The starting design is a 91-residue helical minibinder set against CyaY, an iron-sulfur cluster assembly protein from Gammaproteobacteria. All structures and binding outcomes here are computed, not measured.

Target: MKDHEYHALVDAFFQYVEDTIDESYPDIDCERAGGILTLVFENKTKVILNKQEPLHQIWVATRENGYHFELQGEQWTDNRFGLEIKALLGKACSDQSGEPVTFP

Starting binder: SVEEEIRELVERAKAYLEEAMRALARNEDAEEFLRRVEEVAEEADKKARAAERAGGDREAGRKLRKAVDHSKRLVRELERELEKRRRRARQ

Computed backbone of the complex, before any changes:
Amino acid sequence: MKDHEYHALVDAFFQYVEDTIDESYPDIDCERAGGILTLVFENKTKVILNKQEPLHQIWVATRENGYHFELQGEQWTDNRFGLEIKALLGKACSDQSGEPVTFP
Amino acid sequence: SVEEEIRELVERAKAYLEEAMRALARNEDAEEFLRRVEEVAEEADKKARAAERAGGDREAGRKLRKAVDHSKRLVRELERELEKRRRRARQ
């Protein structure tokens, strides 16, 4: 995968997350700064997504853990835990917001 | 070897960065971890540049330097975000 392809895929995914939060979860603040997307919850905890361009990965930090996602086929999958990124984000956002959150 | 030392430093920088991000996610102080990232990344950068000038593996060296440079940029971005949060918290 070339760097411009990586950026196109990740930027689209970050936009999808932002749109989902903005449309459906008004109590979650969404902030974008360069290669970092931060979700801020009412309890002041966060979920932080950041680009790792040299590795072609997305890193996600949650209250409970850190994850390194790689593109496998059409899905971003964490090698340590075998989790798909949307499932991880849904679980972490649900835990940290106290309301059910999903990324379809 | 020098290349192995550089890889170990890069991996340590990535570990400190992960610790910094997890601290931020918990709404905890990440400054010490961010300082460690910068220190380790700078050491790795100096070693990688020296190794590349001495004719070491160009592709492996280039990839490691890119990872070091990316970590340094990310530290700066996180520090800016942390400073914004401090200013907002004081209001």

The binder's helix 1 lies across the target's sheet, with Met21, Leu24 and Ala25 covering the patch around target Lys46, Ile48 and Ala61. Helix 3 runs from target Pro54 past Ile36 to Glu31. Each mutant alters the best binder so far, called the incumbent.

## Arg26→Ser

Binder Arg26, at the end of helix 1, rests against target Arg63. If the binder takes on Arg26→Ser, its engagement is predicted to suffer, so arginine stays. Serine hydrogen-bonds to the backbone of target Arg63, which apparently cannot replace the longer side chain's packing.

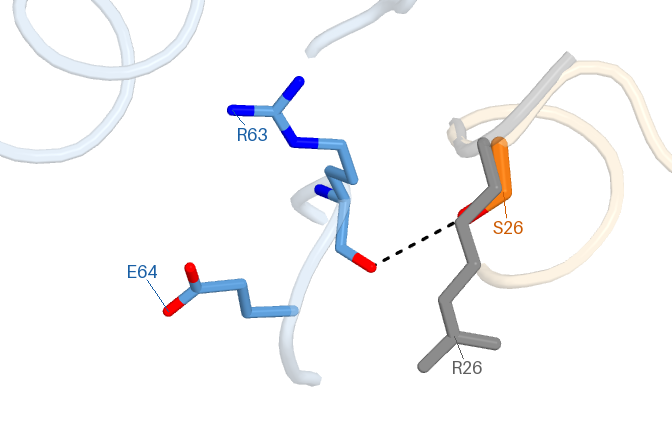
Arg26→Ser beside target Arg63 and Glu64, with the old side chain gray, the new one orange and target residues blue. In every panel, a dashed line is a polar contact in that particular model; the discussion ignores those that don't recur across predictions.

## Ala25→Asn

Binder Ala25 sits against target Ala61 and Thr62 and shares a backbone-to-backbone hydrogen bond with target Lys46. Computationally, the Ala25→Asn mutant binds far worse than the incumbent and is dropped. No reliable pose emerges, but asparagine is plausibly too large where the backbones come so close.

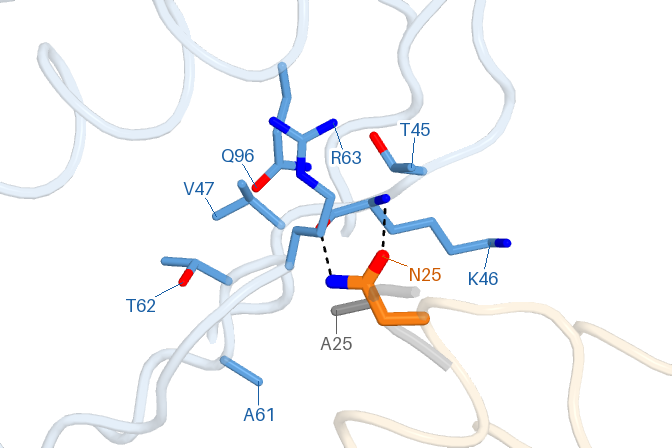
Ala25→Asn among target Lys46, Ala61, Thr62 and their neighbors.

## Leu78→Met

In helix 3, binder Leu78 touches target Ile36. Leu78→Met is expected to leave binding about as tight, and leucine is kept. Methionine meets the same residue, suggesting that either nonpolar side chain can cover it.

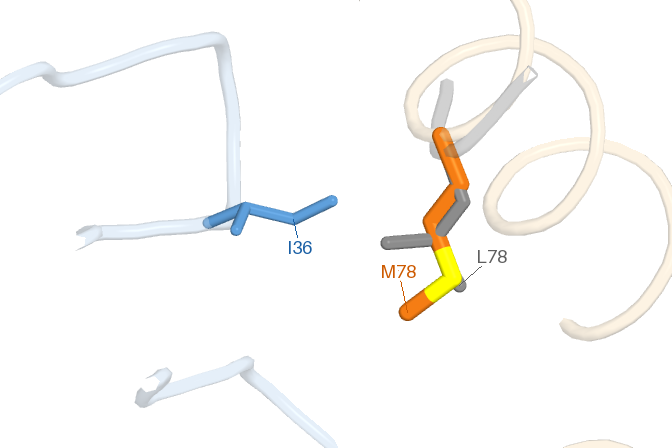
Leu78→Met next to target Ile36.

## Glu77→His

Binder Glu77 also leans on target Ile36. Relative to the incumbent, Glu77→His gives a roughly equivalent predicted binder and is not adopted. Histidine keeps that contact, reaches target Ala33 and hydrogen-bonds to its backbone, additions that bring no evident benefit.

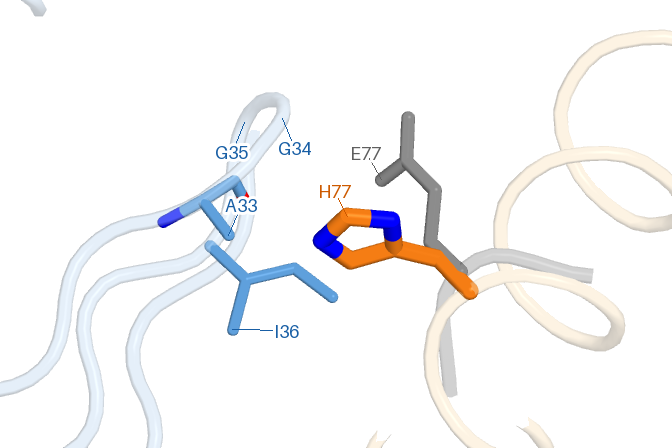
Glu77→His with target Ala33, Gly34, Gly35 and Ile36.

## Ala25→Leu and Arg26→Lys

Together, these binder positions contact target Lys46, Ala61, Thr62 and Arg63. If the binder takes on Ala25→Leu and Arg26→Lys, its predicted engagement is severely impaired, and the incumbent stands. The mutant cannot be placed with confidence. Crowding by leucine is a likely cause, though lysine's share cannot be separated.

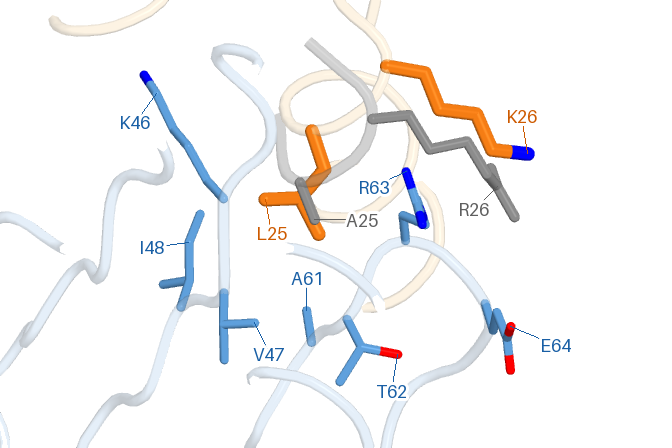
Ala25→Leu and Arg26→Lys near target Lys46, Ile48, Ala61, Thr62 and Arg63.

## Arg26→Glu

Binder Arg26 lies against target Arg63 despite their shared positive charge. Computationally, Arg26→Glu binds unfavorably compared with the incumbent and is set aside. Glutamate still touches target Arg63 but forms no salt bridge. Since serine also loses ground, arginine's length and shape may matter more than charge pairing.

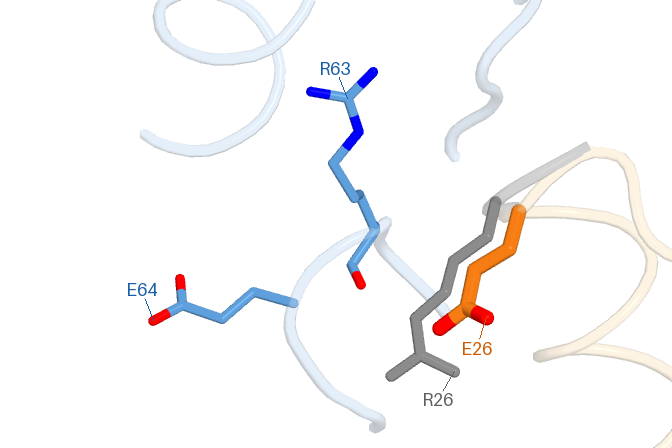
Arg26→Glu beside target Arg63 and Glu64.

## Met21→Ile

From helix 1, binder Met21 spans target Ile48, Asn50 and Ala61. Met21→Ile leaves modelled binding about as tight, so methionine remains. Isoleucine reaches only Ile48. Binder Glu18 replaces Lys14 against target Trp59, and binder Arg85 stops packing against target Lys46. The site seems to tolerate a shorter hydrophobic residue.

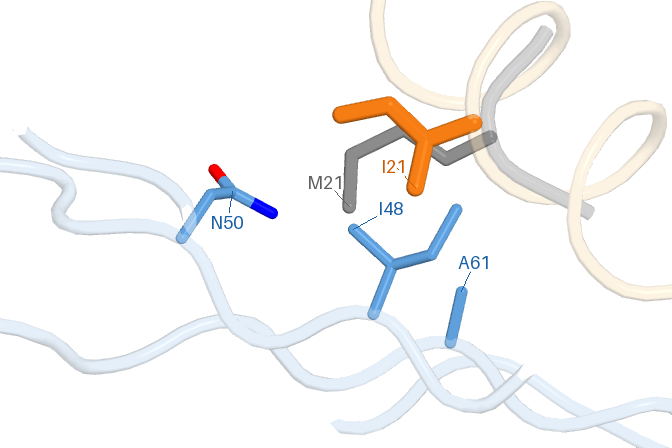
Met21→Ile with target Ile48, Asn50 and Ala61.

## Glu18→Gln and Ala25→Ile

Binder Glu18 hydrogen-bonds to target His68, while Ala25 nestles against target Ala61 and Thr62. Relative to the incumbent, Glu18→Gln with Ala25→Ile makes a far poorer predicted binder, and neither is kept. There is no trustworthy pose to inspect. Glutamine may contribute, but all three mutants enlarging position 25 fare badly, which points to limited room.

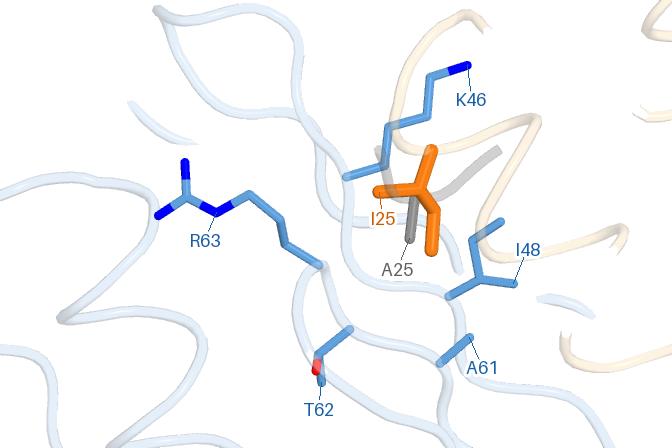
Ala25→Ile among target Lys46, Ile48, Ala61, Thr62 and Arg63.

## His70→Arg

Binder His70, in helix 3, hydrogen-bonds to target Gln52 and the Lys51 backbone, and lies against Gln52 and Pro54. With His70→Arg, engagement is expected to weaken, so histidine stays. Arginine retains only the Pro54 contact, and binder Arg85 loses its packing against target Lys46. The missing hydrogen bonds probably explain the decline.

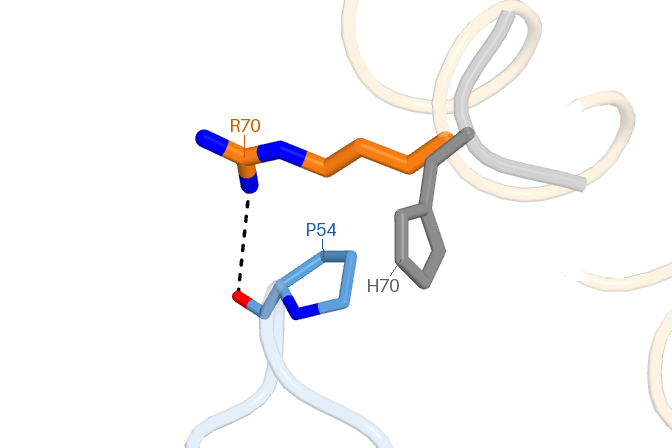
His70→Arg by target Pro54, with the old binder overlaid on the new pose.

## Lys14→Trp

Binder Lys14, in helix 1, touches only target Trp59. Computationally, Lys14→Trp binds more favorably, and this mutant becomes the incumbent. Tryptophan contacts target Gln52, Pro54, Leu55 and Trp59. Binder Glu18 also gains packing against target Trp59 and His68, as does binder Ala67 against target Pro54. The broad ring likely suits this largely nonpolar patch better than a thin, charged chain.

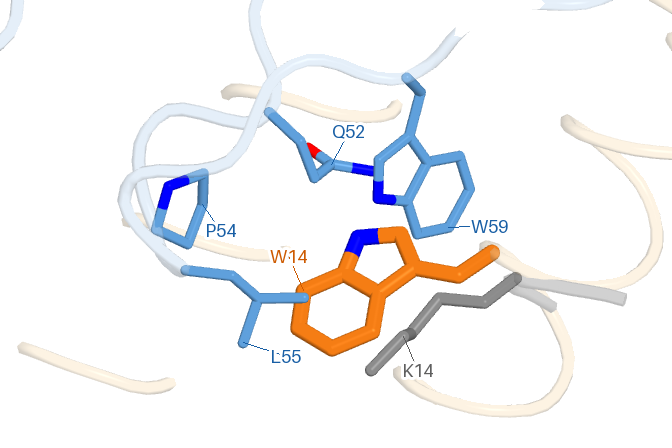
Lys14→Trp with target Gln52, Pro54, Leu55 and Trp59.

## Ala48→Leu

Binder Ala48, in helix 2, has no consistent contact with the target. Ala48→Leu is predicted to tighten binding and is carried forward. Leucine also stays off the interface, while binder Met21 trades target Ala61 for Ile36. These contacts do not explain the gain, though altered packing within the binder might.

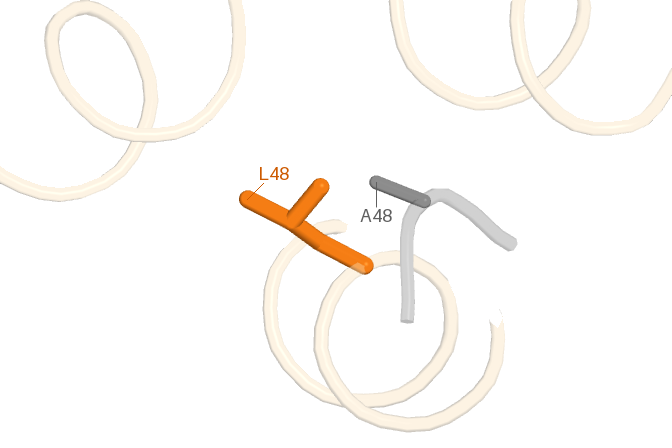
Ala48→Leu, with no target residue near enough to draw.

## Arg22→Ile and Arg85→Gln

Binder Arg22, in helix 1, touches target Asn65. In helix 3, Arg85 now forms a salt bridge with target Glu31 but presses against the positive target Lys46. Relative to the incumbent, Arg22→Ile with Arg85→Gln makes a better predicted binder, and both are adopted.

Isoleucine covers target Asn65 and Gly66, and glutamine hydrogen-bonds to target Lys46. Binder Met21 leaves target Ile36 for Trp59 and Ala61, while binder Arg26 bonds to the backbone of target Arg63. Added packing and reduced repulsion could both help, and neither mutation can be credited alone.

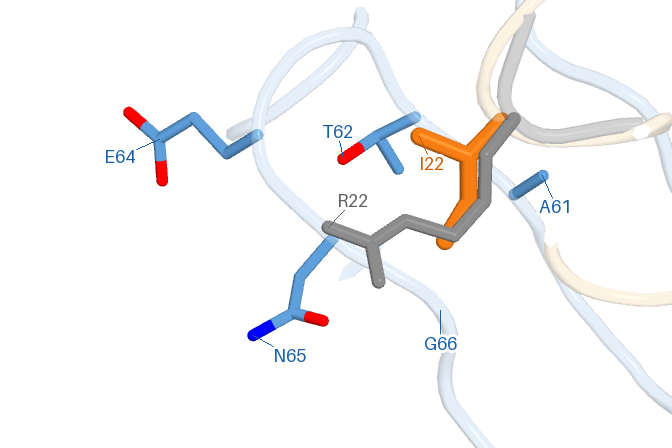
Arg22→Ile near target Ala61, Thr62, Glu64, Asn65 and Gly66.

## Lys66→His and His70→Tyr

In the incumbent's helix 3, Lys66 forms a salt bridge with target Asp3, and His70 contacts target Gln52 and Pro54. If the binder takes on Lys66→His and His70→Tyr, predicted engagement is roughly preserved, and the incumbent holds. His66 touches target Glu53. Tyr70 lies along target Lys51 through Pro54, hydrogen-bonding to Asn50, Gln52 and the Lys51 backbone. These gains may offset the lost salt bridge.

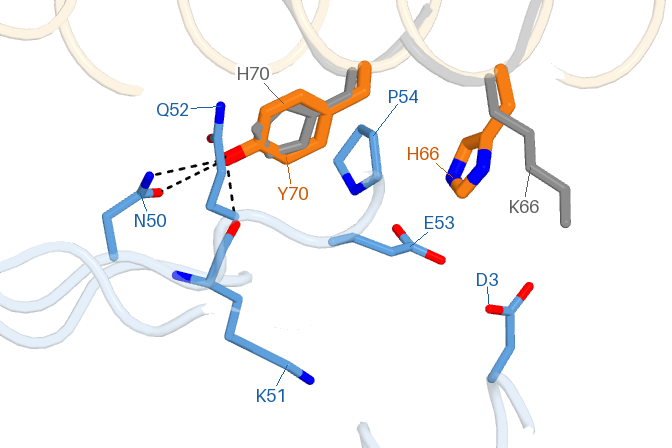
Lys66→His and His70→Tyr with target Asp3 and Asn50 through Pro54.

## Leu24→Phe

Binder Leu24 rests on target Ile48, and its backbone hydrogen-bonds to target Lys46. Computationally, Leu24→Phe binds less well than the incumbent and is discarded. Phenylalanine keeps both contacts and adds packing against that lysine, which loses its hydrogen bond to binder Gln85 and its proximity to binder Arg88. The bulkier ring may disturb the lysine's position.

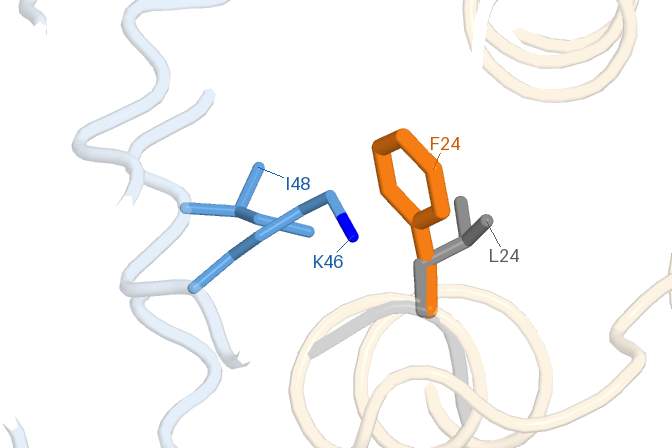
Leu24→Phe beside target Lys46 and Ile48.

## Asn27→Trp

Binder Asn27, in the loop after helix 1, touches target Lys44. Asn27→Trp is expected to leave binding about as tight and is not retained. Tryptophan finds no further partner, which may be why its bulk adds nothing. Binder Arg88 also loses its like-charge approach to target Lys46.

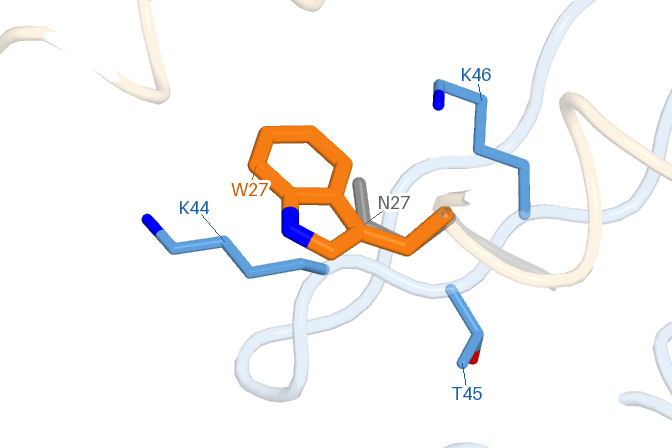
Asn27→Trp with target Lys44, Thr45 and Lys46.

## Glu18→His

Binder Glu18 lies against target Trp59 and His68, hydrogen-bonding to the latter. Relative to the incumbent, Glu18→His makes a comparable predicted binder, so glutamate stays. Histidine exchanges target Trp59 for Gly66, and binder Trp14 loses target Pro54. The hydrogen bond to His68 survives and may be what matters.

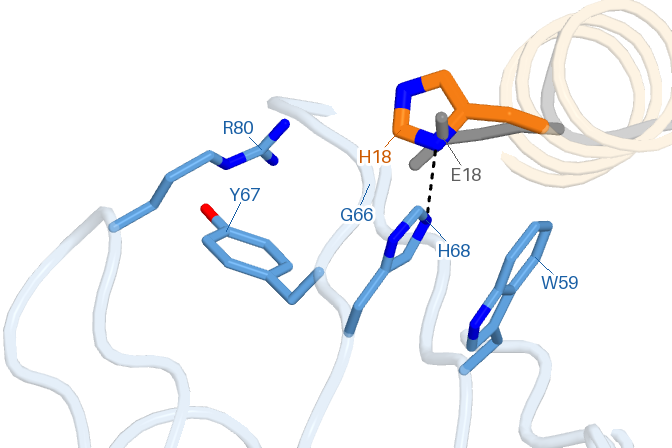
Glu18→His among target Trp59, Gly66, Tyr67, His68 and Arg80.

## Asn27→Gly

This mutation removes the binder side chain that meets target Lys44. With Asn27→Gly, engagement is predicted to be largely preserved, and the incumbent is unchanged. Glycine only grazes target Lys44 and Lys46. As tryptophan fares similarly, this side chain seems to contribute little.

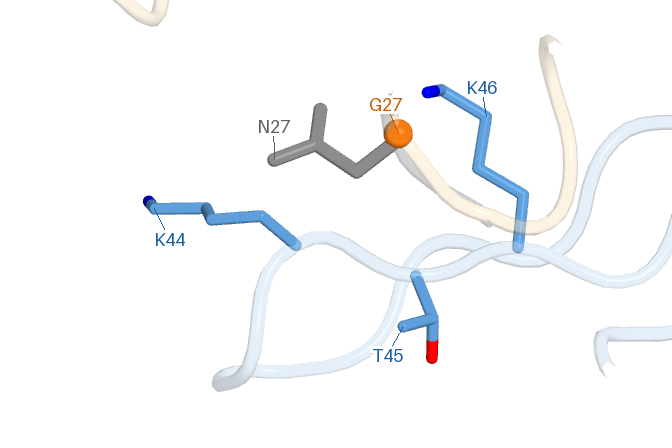
Asn27→Gly beside target Lys44, Thr45 and Lys46.

## The resulting design and what the target favors

The best design carries Lys14→Trp, Arg22→Ile, Ala48→Leu and Arg85→Gln. Its predicted binding is far better than the start's, and its interface is modelled with confidence.

Final binder: SVEEEIRELVERAWAYLEEAMIALARNEDAEEFLRRVEEVAEEADKKLRAAERAGGDREAGRKLRKAVDHSKRLVRELERELEKQRRRARQ

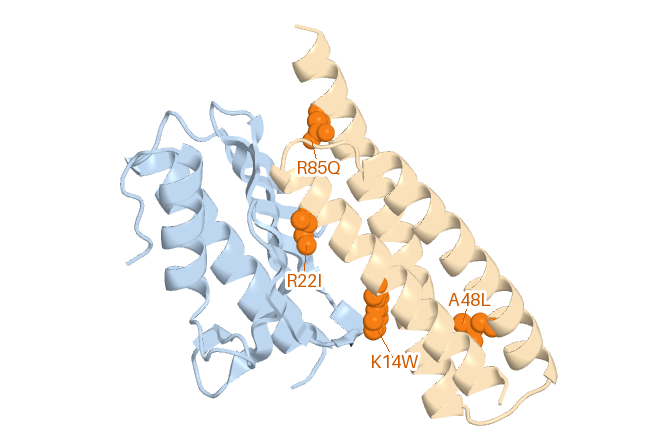
The final complex, with the target pale blue, the binder pale orange and side chains that differ from the start as orange spheres.

On binder helix 1, the predictions favor tryptophan at 14 against target Pro54, Leu55 and Trp59, and a hydrogen-bonding residue at 18 for target His68. They favor methionine or isoleucine at 21 and leucine at 24 over target Ile48, arginine at 26 and, above all, a small alanine at 25, where the backbones meet.

On helix 3, they favor a ring at 70 that hydrogen-bonds to target Gln52, and accept leucine or methionine at 78 over target Ile36. Neutral glutamine at 85, beside target Lys46, is favored together with isoleucine at 22, and leucine at 48 helps from outside the interface. Binder Arg73 and Arg88 form salt bridges with target Glu53 and Glu31, respectively, but their value is untested. Positions 27 and 77 appear tolerant.

The predictions argue against phenylalanine at 24, serine or glutamate at 26, arginine at 70 and, most strongly, a larger side chain at 25.